# Side-chain recognition of a DUF4145 domain by a minibinder

The target was a DUF4145 domain-containing protein from Enterobacteriaceae.

Target sequence: MISAEGLQRLLNLSEPPSDELIDVYLQFSMIFPRVEQSFFGGFAKGEDSLNYARTLLDAGIKVPNELFHDFKQRYILNGDAQERLDALCFGRERDKRGIVNGLQNDAATDLNTMSTVLKIVIRIRNNLFHGNKDAYLFVDSQEQAQLLRWCVRFLQGLLN

Starting binder: MSEEEEIRETLEALEEMLEELREELERRAEEDDDDDDDDEETRRLGRNVNAAKIAIILLERYPDAARYVREEITPDNLYEAAWKVFYYAMLE

Backbone model:
């Protein structure tokens, strides 16, 4: 069984991640590419999230209202939201603006809700695949495991 | 060669490959692409970095699954090799 110290070294973290974080990291990393192949044209781009959302809604996929609310708490409403939003977007102001606009949209249509969730999940994928950003994702193992668990449940729902 | 030696050699090769991929990814980031999400080469390298991490984690966690991957692992097949290790690990 892979050790937390092994994963710490592999991901260049300042402290070992929990077993739960390791497990959900593996699940996310294996699931996202399958969803990507099925629904996101083989390589997901955040700028195409509206098109992806339309496709998913036309296919009858349920609107992820609970996840949208959780993301709004995490990235807009909670006290550390600005720090988390900055880490999510990592200097990409266009992406940040799109996510903020989507989360604060008073006309919470199904399309806006799905599109915004997709933008956030795609940013999380980008941060995972760019190795130099691993430290920002894994600083608080319990919090990051919760974030990845939310994403995995959403993505699993797309594959049925 | 024993299965333990084969797994160890595969892990060492993957770790070396991961380091080479990370160095290339860092080099491309230094070229200052404002939107690295749209650069297909950078995206491919990032996917290969993550695939190498997954393969290392899976081989350390499920070393028996390595015996089902018979092909030489290269940067071009790394992602598919990681999926094979994951697939066979889940069968056990």
């Amino acid at each position: 069984m892979i050790s937390a110290e092994g994963l710490q070294r592999l991901l260049n973290l300042s402290e070992p991640p929990s077993d739960e974080l390791i497990d959900v990291y593996l699940q996310f990393s294996m699931i996202f590419p399958r969803v990507e192949q099925s629904f996101f044209g083989g390589f997901a781009k955040g700028e195409d999230s509206l098109n992806y959302a339309r496709t998913l809604l036309d296919a009858g996929i349920k609107v992820p209202n609970e996840l949208f609310h959780d993301f709004k708490q995490r990235y807009i409403l909670n006290g550390d939201a600005q720090e988390r939003l900055d880490a999510l977007c990592f200097g990409r102001e266009r992406d940040k603006r799109g996510i903020v606009n989507g989360l604060q949209n008073d006309a919470a249509t199904d399309l806006n809700t799905m599109s915004t969730v997709l933008k956030i999940v795609i940013r999380i994928r980008n941060n995972l695949f760019h190795g130099n950003k691993d430290a920002y994702l894994f600083v608080d193992s319990q919090e990051q495991a919760q974030l990845l668990r939310w994403c995995v449940r959403f993505l699993q729902g797309l594959l049925n | 060669m024993s299965e333990e030696e084969e797994i160890r050699e595969t892990l060492e090769a993957l770790e070396e490959m991961l380091e080479e991929l990370r160095e290339e990814l860092e080099r491309r980031a230094e070229e200052d692409d404002d939107d690295d999400d749209d650069d297909e080469e950078t995206r491919r390298l990032g996917r290969n970095v993550n695939a190498a991490k997954i393969a290392i984690i899976l081989l350390e966690r499920y070393p028996d699954a390595a015996r089902y991957v018979r092909e030489e692992i290269t940067p071009d097949n790394l992602y598919e090799a990681a999926w094979k290790v994951f697939y066979y690990a889940m069968l056990e």

All structures and outcomes here were computed, so each verdict reflects a prediction rather than a laboratory measurement.

## 1. Binder position 57

Mutating Ile57 to Phe made predicted binding weaker. From the binder's second helix, isoleucine had rested against the target's Leu7, Leu10, Tyr25 and Leu26. The variant could not be placed reliably on the target, suggesting that this hydrophobic patch had little room for a rigid ring.

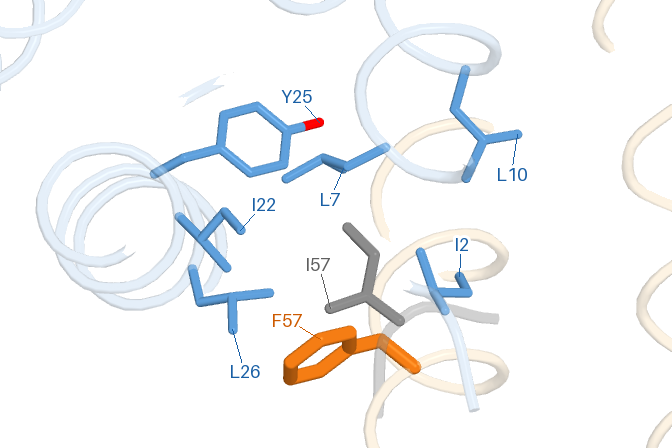
Ile57 to Phe near the target's Leu7, Leu10, Tyr25 and Leu26, with the old side chain gray, the new one orange and target residues blue. Dashes in these pictures mark polar contacts in a single prediction; some don't hold up in repeat predictions, and the text doesn't count them.

## 2. Binder positions 22 and 40

With Arg22 to Glu and Glu40 to Pro, predicted affinity increased, and this variant became the incumbent. Arg22, in the first helix, had hydrogen-bonded to the backbone of the target's Leu10. Neither new residue made a lasting contact, but the binder's Lys53 took up a bond to that backbone, and its Ile54 reached the target's Leu26. The benefit may have been indirect, perhaps because proline suits the start of the second helix.

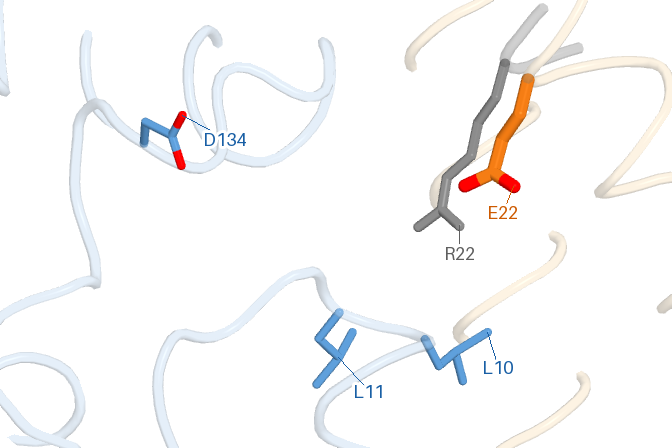
Arg22 to Glu, with the target's Leu10 and Leu11.

## 3. Binder positions 25 and 53

Combining Leu25 to Ala with Lys53 to Pro made predicted binding much weaker. Leu25 had leaned on the target's His130, while Lys53 both lay against and hydrogen-bonded to the target's Leu10. No dependable complex emerged. Alanine shortens the reach and proline tends to disrupt a helix, so either could have been responsible.

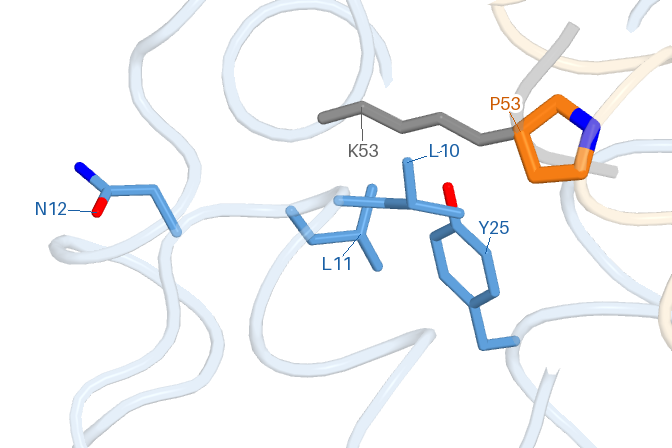
Lys53 to Pro, with the target's Leu10, Leu11 and Tyr25.

## 4. Binder positions 35 and 82

Asp35 to Gln together with Ala82 to Ile lowered predicted affinity sharply. Asp35, in the binder's acidic loop, had lain against the target's Arg92, and Ala82, in the fourth helix, had grazed the target's Met30. The binding mode became uncertain, possibly through lost charge complementarity or crowding by isoleucine.

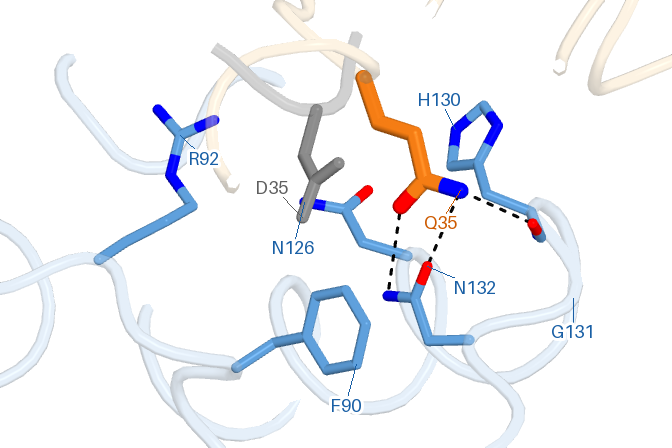
Asp35 to Gln, with the target's Arg92, Asn126 and His130.

## 5. Binder positions 58 and 82

Leu58 to Ser and Ala82 to Val were jointly predicted to be very harmful. Leu58 had covered the target's Leu26, a job poorly suited to a small polar residue. Valine again added bulk beside the target's Met30. With no trustworthy model of the complex, the two effects could not be separated.

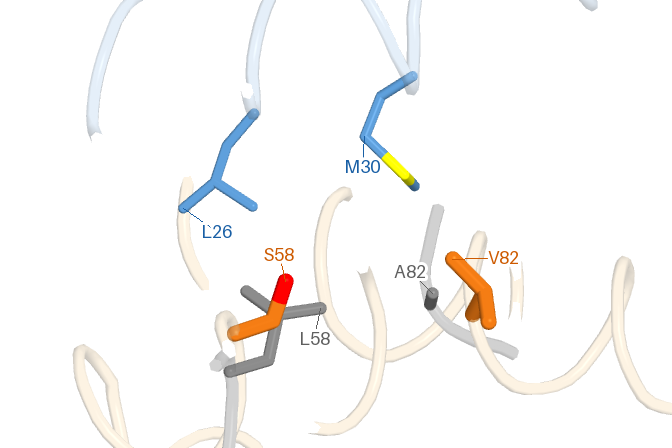
Leu58 to Ser and Ala82 to Val, with the target's Leu26 and Met30.

## 6. Binder positions 79 and 83

Predicted binding was far weaker with Tyr79 to Val and Trp83 to Lys. These fourth-helix aromatics had lain against the target, tyrosine on Pro33 and tryptophan on Met30 and Arg34. The variant found no convincing placement. Losing both broad rings, while bringing a positive charge near that arginine, was a plausible cause.

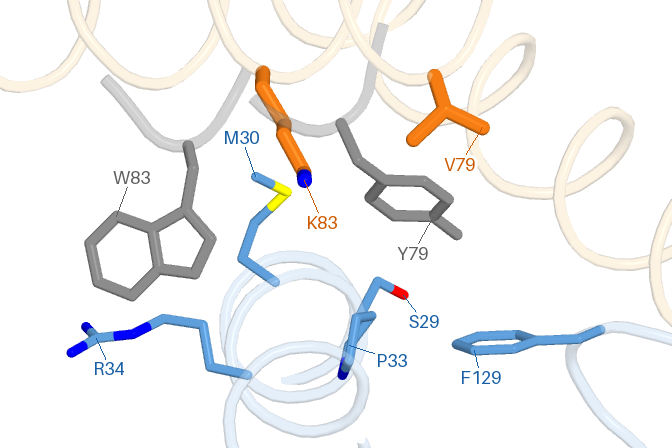
Trp83 to Lys and Tyr79 to Val, with the target's Met30, Pro33 and Arg34.

## 7. Binder positions 35 and 54

On mutating Asp35 to Met and Ile54 to Lys, predicted affinity decreased steeply. Ile54, in the second helix, had nestled among the target's Leu26, Ser29 and Met30, where burying a charge would probably be costly. Methionine also removed an acid beside the target's Arg92. The modelled complex was too uncertain to apportion blame.

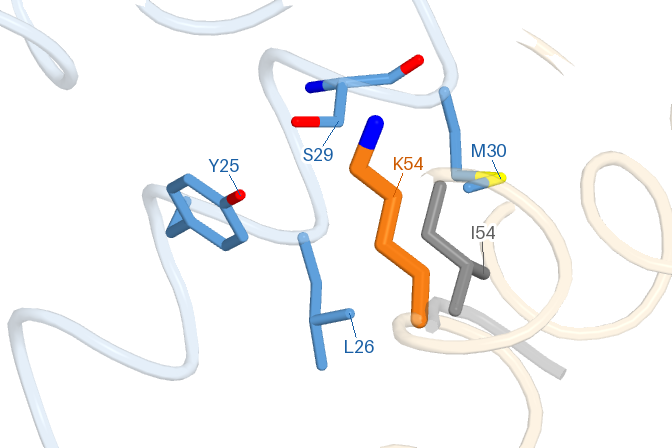
Ile54 to Lys, with the target's Leu26, Ser29 and Met30.

## 8. Binder position 54

Ile54 to Val alone gave stronger predicted binding and was kept in the new incumbent. Valine retained the target's Leu26 and exchanged Ser29 and Met30 for Tyr25. The binder's Arg47 gained a salt bridge to the target's Glu36 and a hydrogen bond to its Gly42 backbone, while the binder's Asp37 escaped the like charge of the target's Asp95. A smaller, still nonpolar side chain may have let the helix seat better.

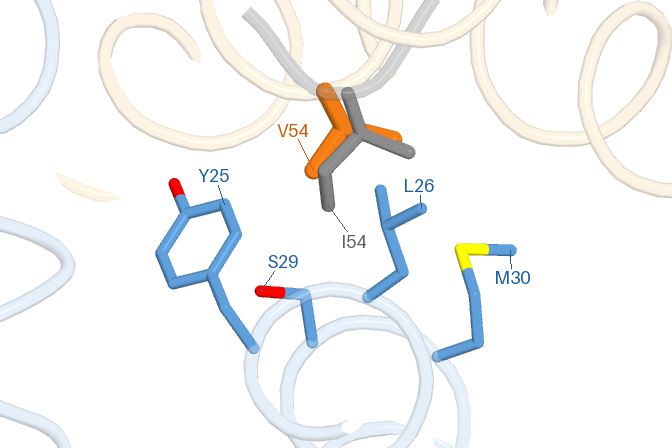
Ile54 to Val, with the target's Tyr25, Leu26, Ser29 and Met30.

## 9. Binder positions 34 and 53

Asp34 to Leu with Lys53 to Gly left predicted affinity much lower. In the loop, Leu34 hydrogen-bonded through its backbone to the target's Arg92, which aspartate had only brushed. Glycine, however, lost lysine's bond and close fit to the target's Leu10. The binder shifted, and its Ile56 and Ile57 also left that leucine, losses that apparently outweighed new loop salt bridges to Arg92.

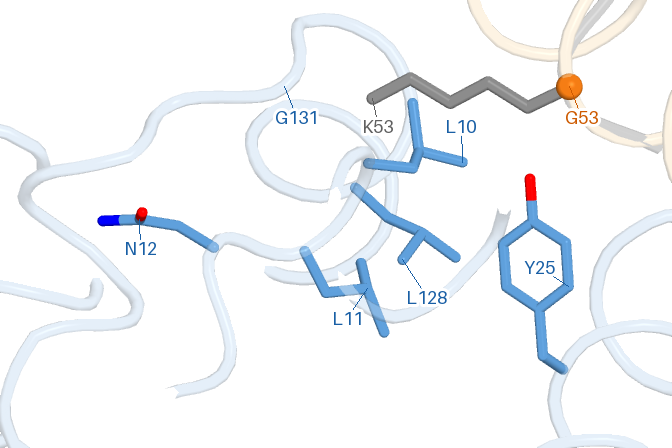
Lys53 to Gly, with the target's Leu10, Leu11 and Tyr25.

## 10. Binder positions 26 and 53

Pairing Glu26 to Lys with Lys53 to Ser was predicted to be strongly harmful. Glu26, in the first helix, had no persistent target partner. Serine was probably too short to reproduce lysine's hold on the target's Leu10, although the charge reversal could also have mattered, and no reliable arrangement was found.

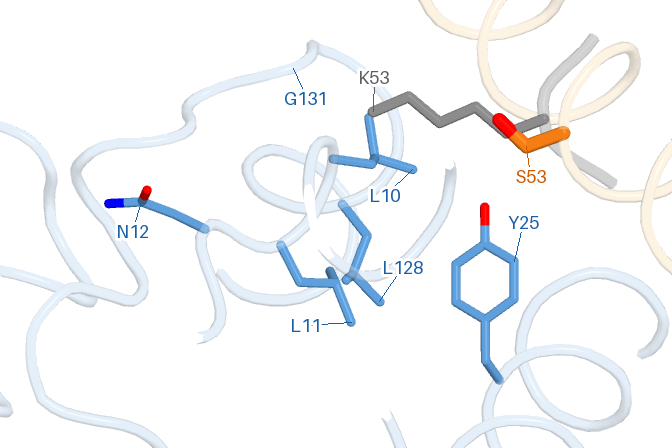
Lys53 to Ser, with the target's Leu10, Leu11 and Tyr25.

## 11. Binder position 22

The single mutation Glu22 to Tyr made predicted binding far weaker. Glutamate had only skimmed the target's Asn12, yet the variant lost any well-defined placement. So slight a contact did not explain the result.

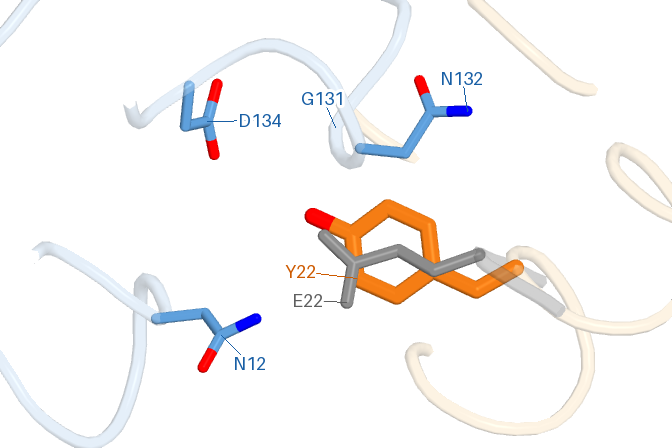
Glu22 to Tyr, with the target's Asn12, Gly131 and Asp134.

## 12. Binder positions 22 and 26

Predicted affinity decreased with Glu22 to Arg and Glu26 to Val. Arginine regained its hydrogen bond to the target's Leu10 backbone, while position 26 still had no lasting partner. The binder's Asp37 gained contacts, but its Leu25 left the target's His130, and its Asp35 and Arg47 lost salt bridges to the target's Arg94 and Glu36. The restored bond seemed insufficient compensation.

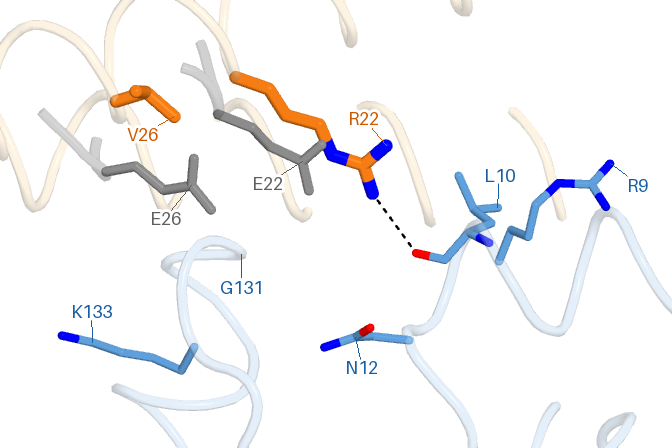
Glu22 to Arg and Glu26 to Val, with the target's Arg9, Leu10 and Asn12.

## 13. Binder positions 36 and 53

Asp36 to Glu plus Lys53 to Trp gave much lower predicted affinity and an unresolved binding mode. The loop's Asp36 had formed a salt bridge with the target's Arg92, and glutamate preserved the charge. The likelier culprit was therefore tryptophan, a bulky substitute for flexible lysine beside the target's Leu10.

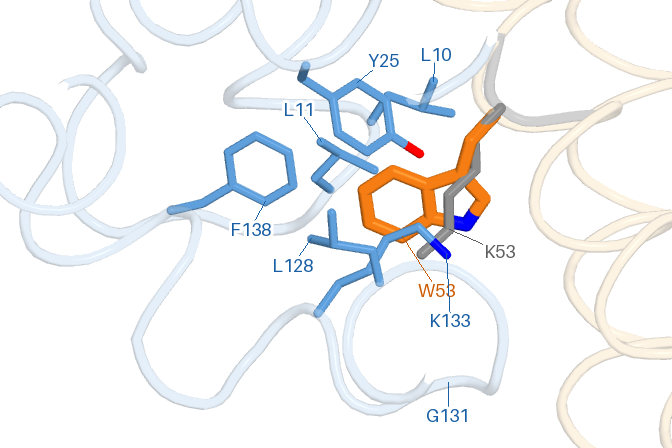
Lys53 to Trp, with the target's Leu10, Leu11 and Tyr25.

## 14. Binder positions 25 and 47

With Leu25 to Arg and Arg47 to Gln, predicted binding was much stronger, and the variant replaced the incumbent. Arg25 kept leucine's contact with the target's His130 and added a hydrogen bond to its Phe129 backbone. Gln47, in the second helix, gave up arginine's links to the target's Glu36 and Gly42 and settled against its Pro33 and Phe129. Gripping Phe129 from two helices may have outweighed the lost salt bridge, though neither mutation was tested alone.

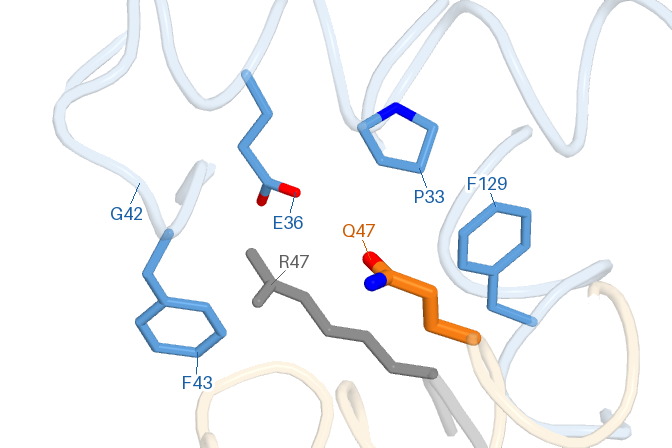
Arg47 to Gln, with the target's Pro33, Glu36, Gly42 and Phe129.

## 15. Binder positions 49 and 53

Val49 to Ile with Lys53 to Arg decreased predicted affinity greatly. Position 49, in the second helix, had no steady target contact either way. Arginine still touched the target's Leu10 but lost lysine's backbone hydrogen bond and its contacts with the target's Leu11 and Tyr25. The binder's Ile57 also parted from the target's Leu7 and Leu10. Positive charge alone did not appear sufficient here.

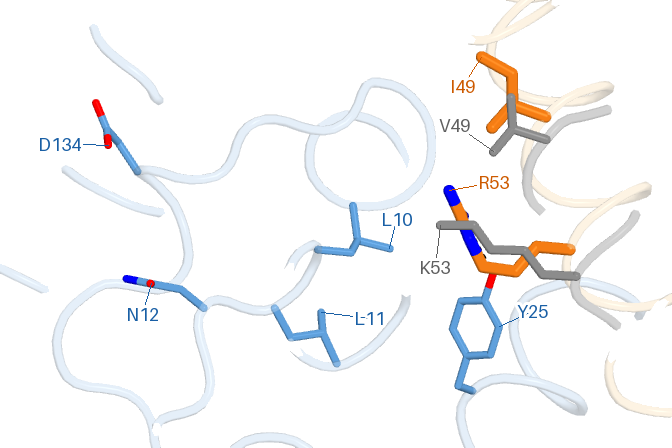
Lys53 to Arg and Val49 to Ile, with the target's Leu10, Leu11 and Tyr25.

## What the target asked of a binder

The best design was variant 14, carrying Glu22, Arg25, Pro40, Gln47 and Val54. Its interface was modelled with confidence, and its predicted affinity was far higher than at the start.

Final binder: MSEEEEIRETLEALEEMLEELEEERERRAEEDDDDDDDDPETRRLGQNVNAAKVAIILLERYPDAARYVREEITPDNLYEAAWKVFYYAMLE

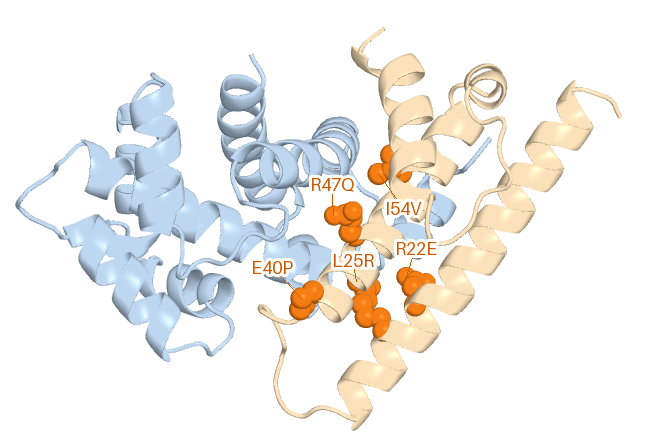
The final complex, with the target pale blue, the binder pale orange and the side chains that differ from the start as orange spheres.

The predictions favored aliphatic cover for the target's Leu7, Leu10, Leu26 and Met30, supplied by the binder's Val54, Ile57 and Leu58, with aromatic Tyr79, Trp83 and Phe86 over the target's surface from Met30 to Arg34. They favored lysine at 53, whose slender chain offered both nonpolar contact and a backbone hydrogen bond. Every replacement there fared much worse, though each came with a second mutation. Around the target's Phe129 and His130, they preferred the binder's long hydrogen-bond donor Arg25 paired with neutral Gln47, and they supported keeping Asp35 and Asp37 opposite the target's Arg92 and Arg123.

The clearest things to avoid were phenylalanine at binder position 57 and tyrosine at 22. Paired mutations argued more tentatively against charge at 54, a small polar residue at 58, extra bulk at 82, loss of the acid at 35 and removal of the rings at 79 and 83.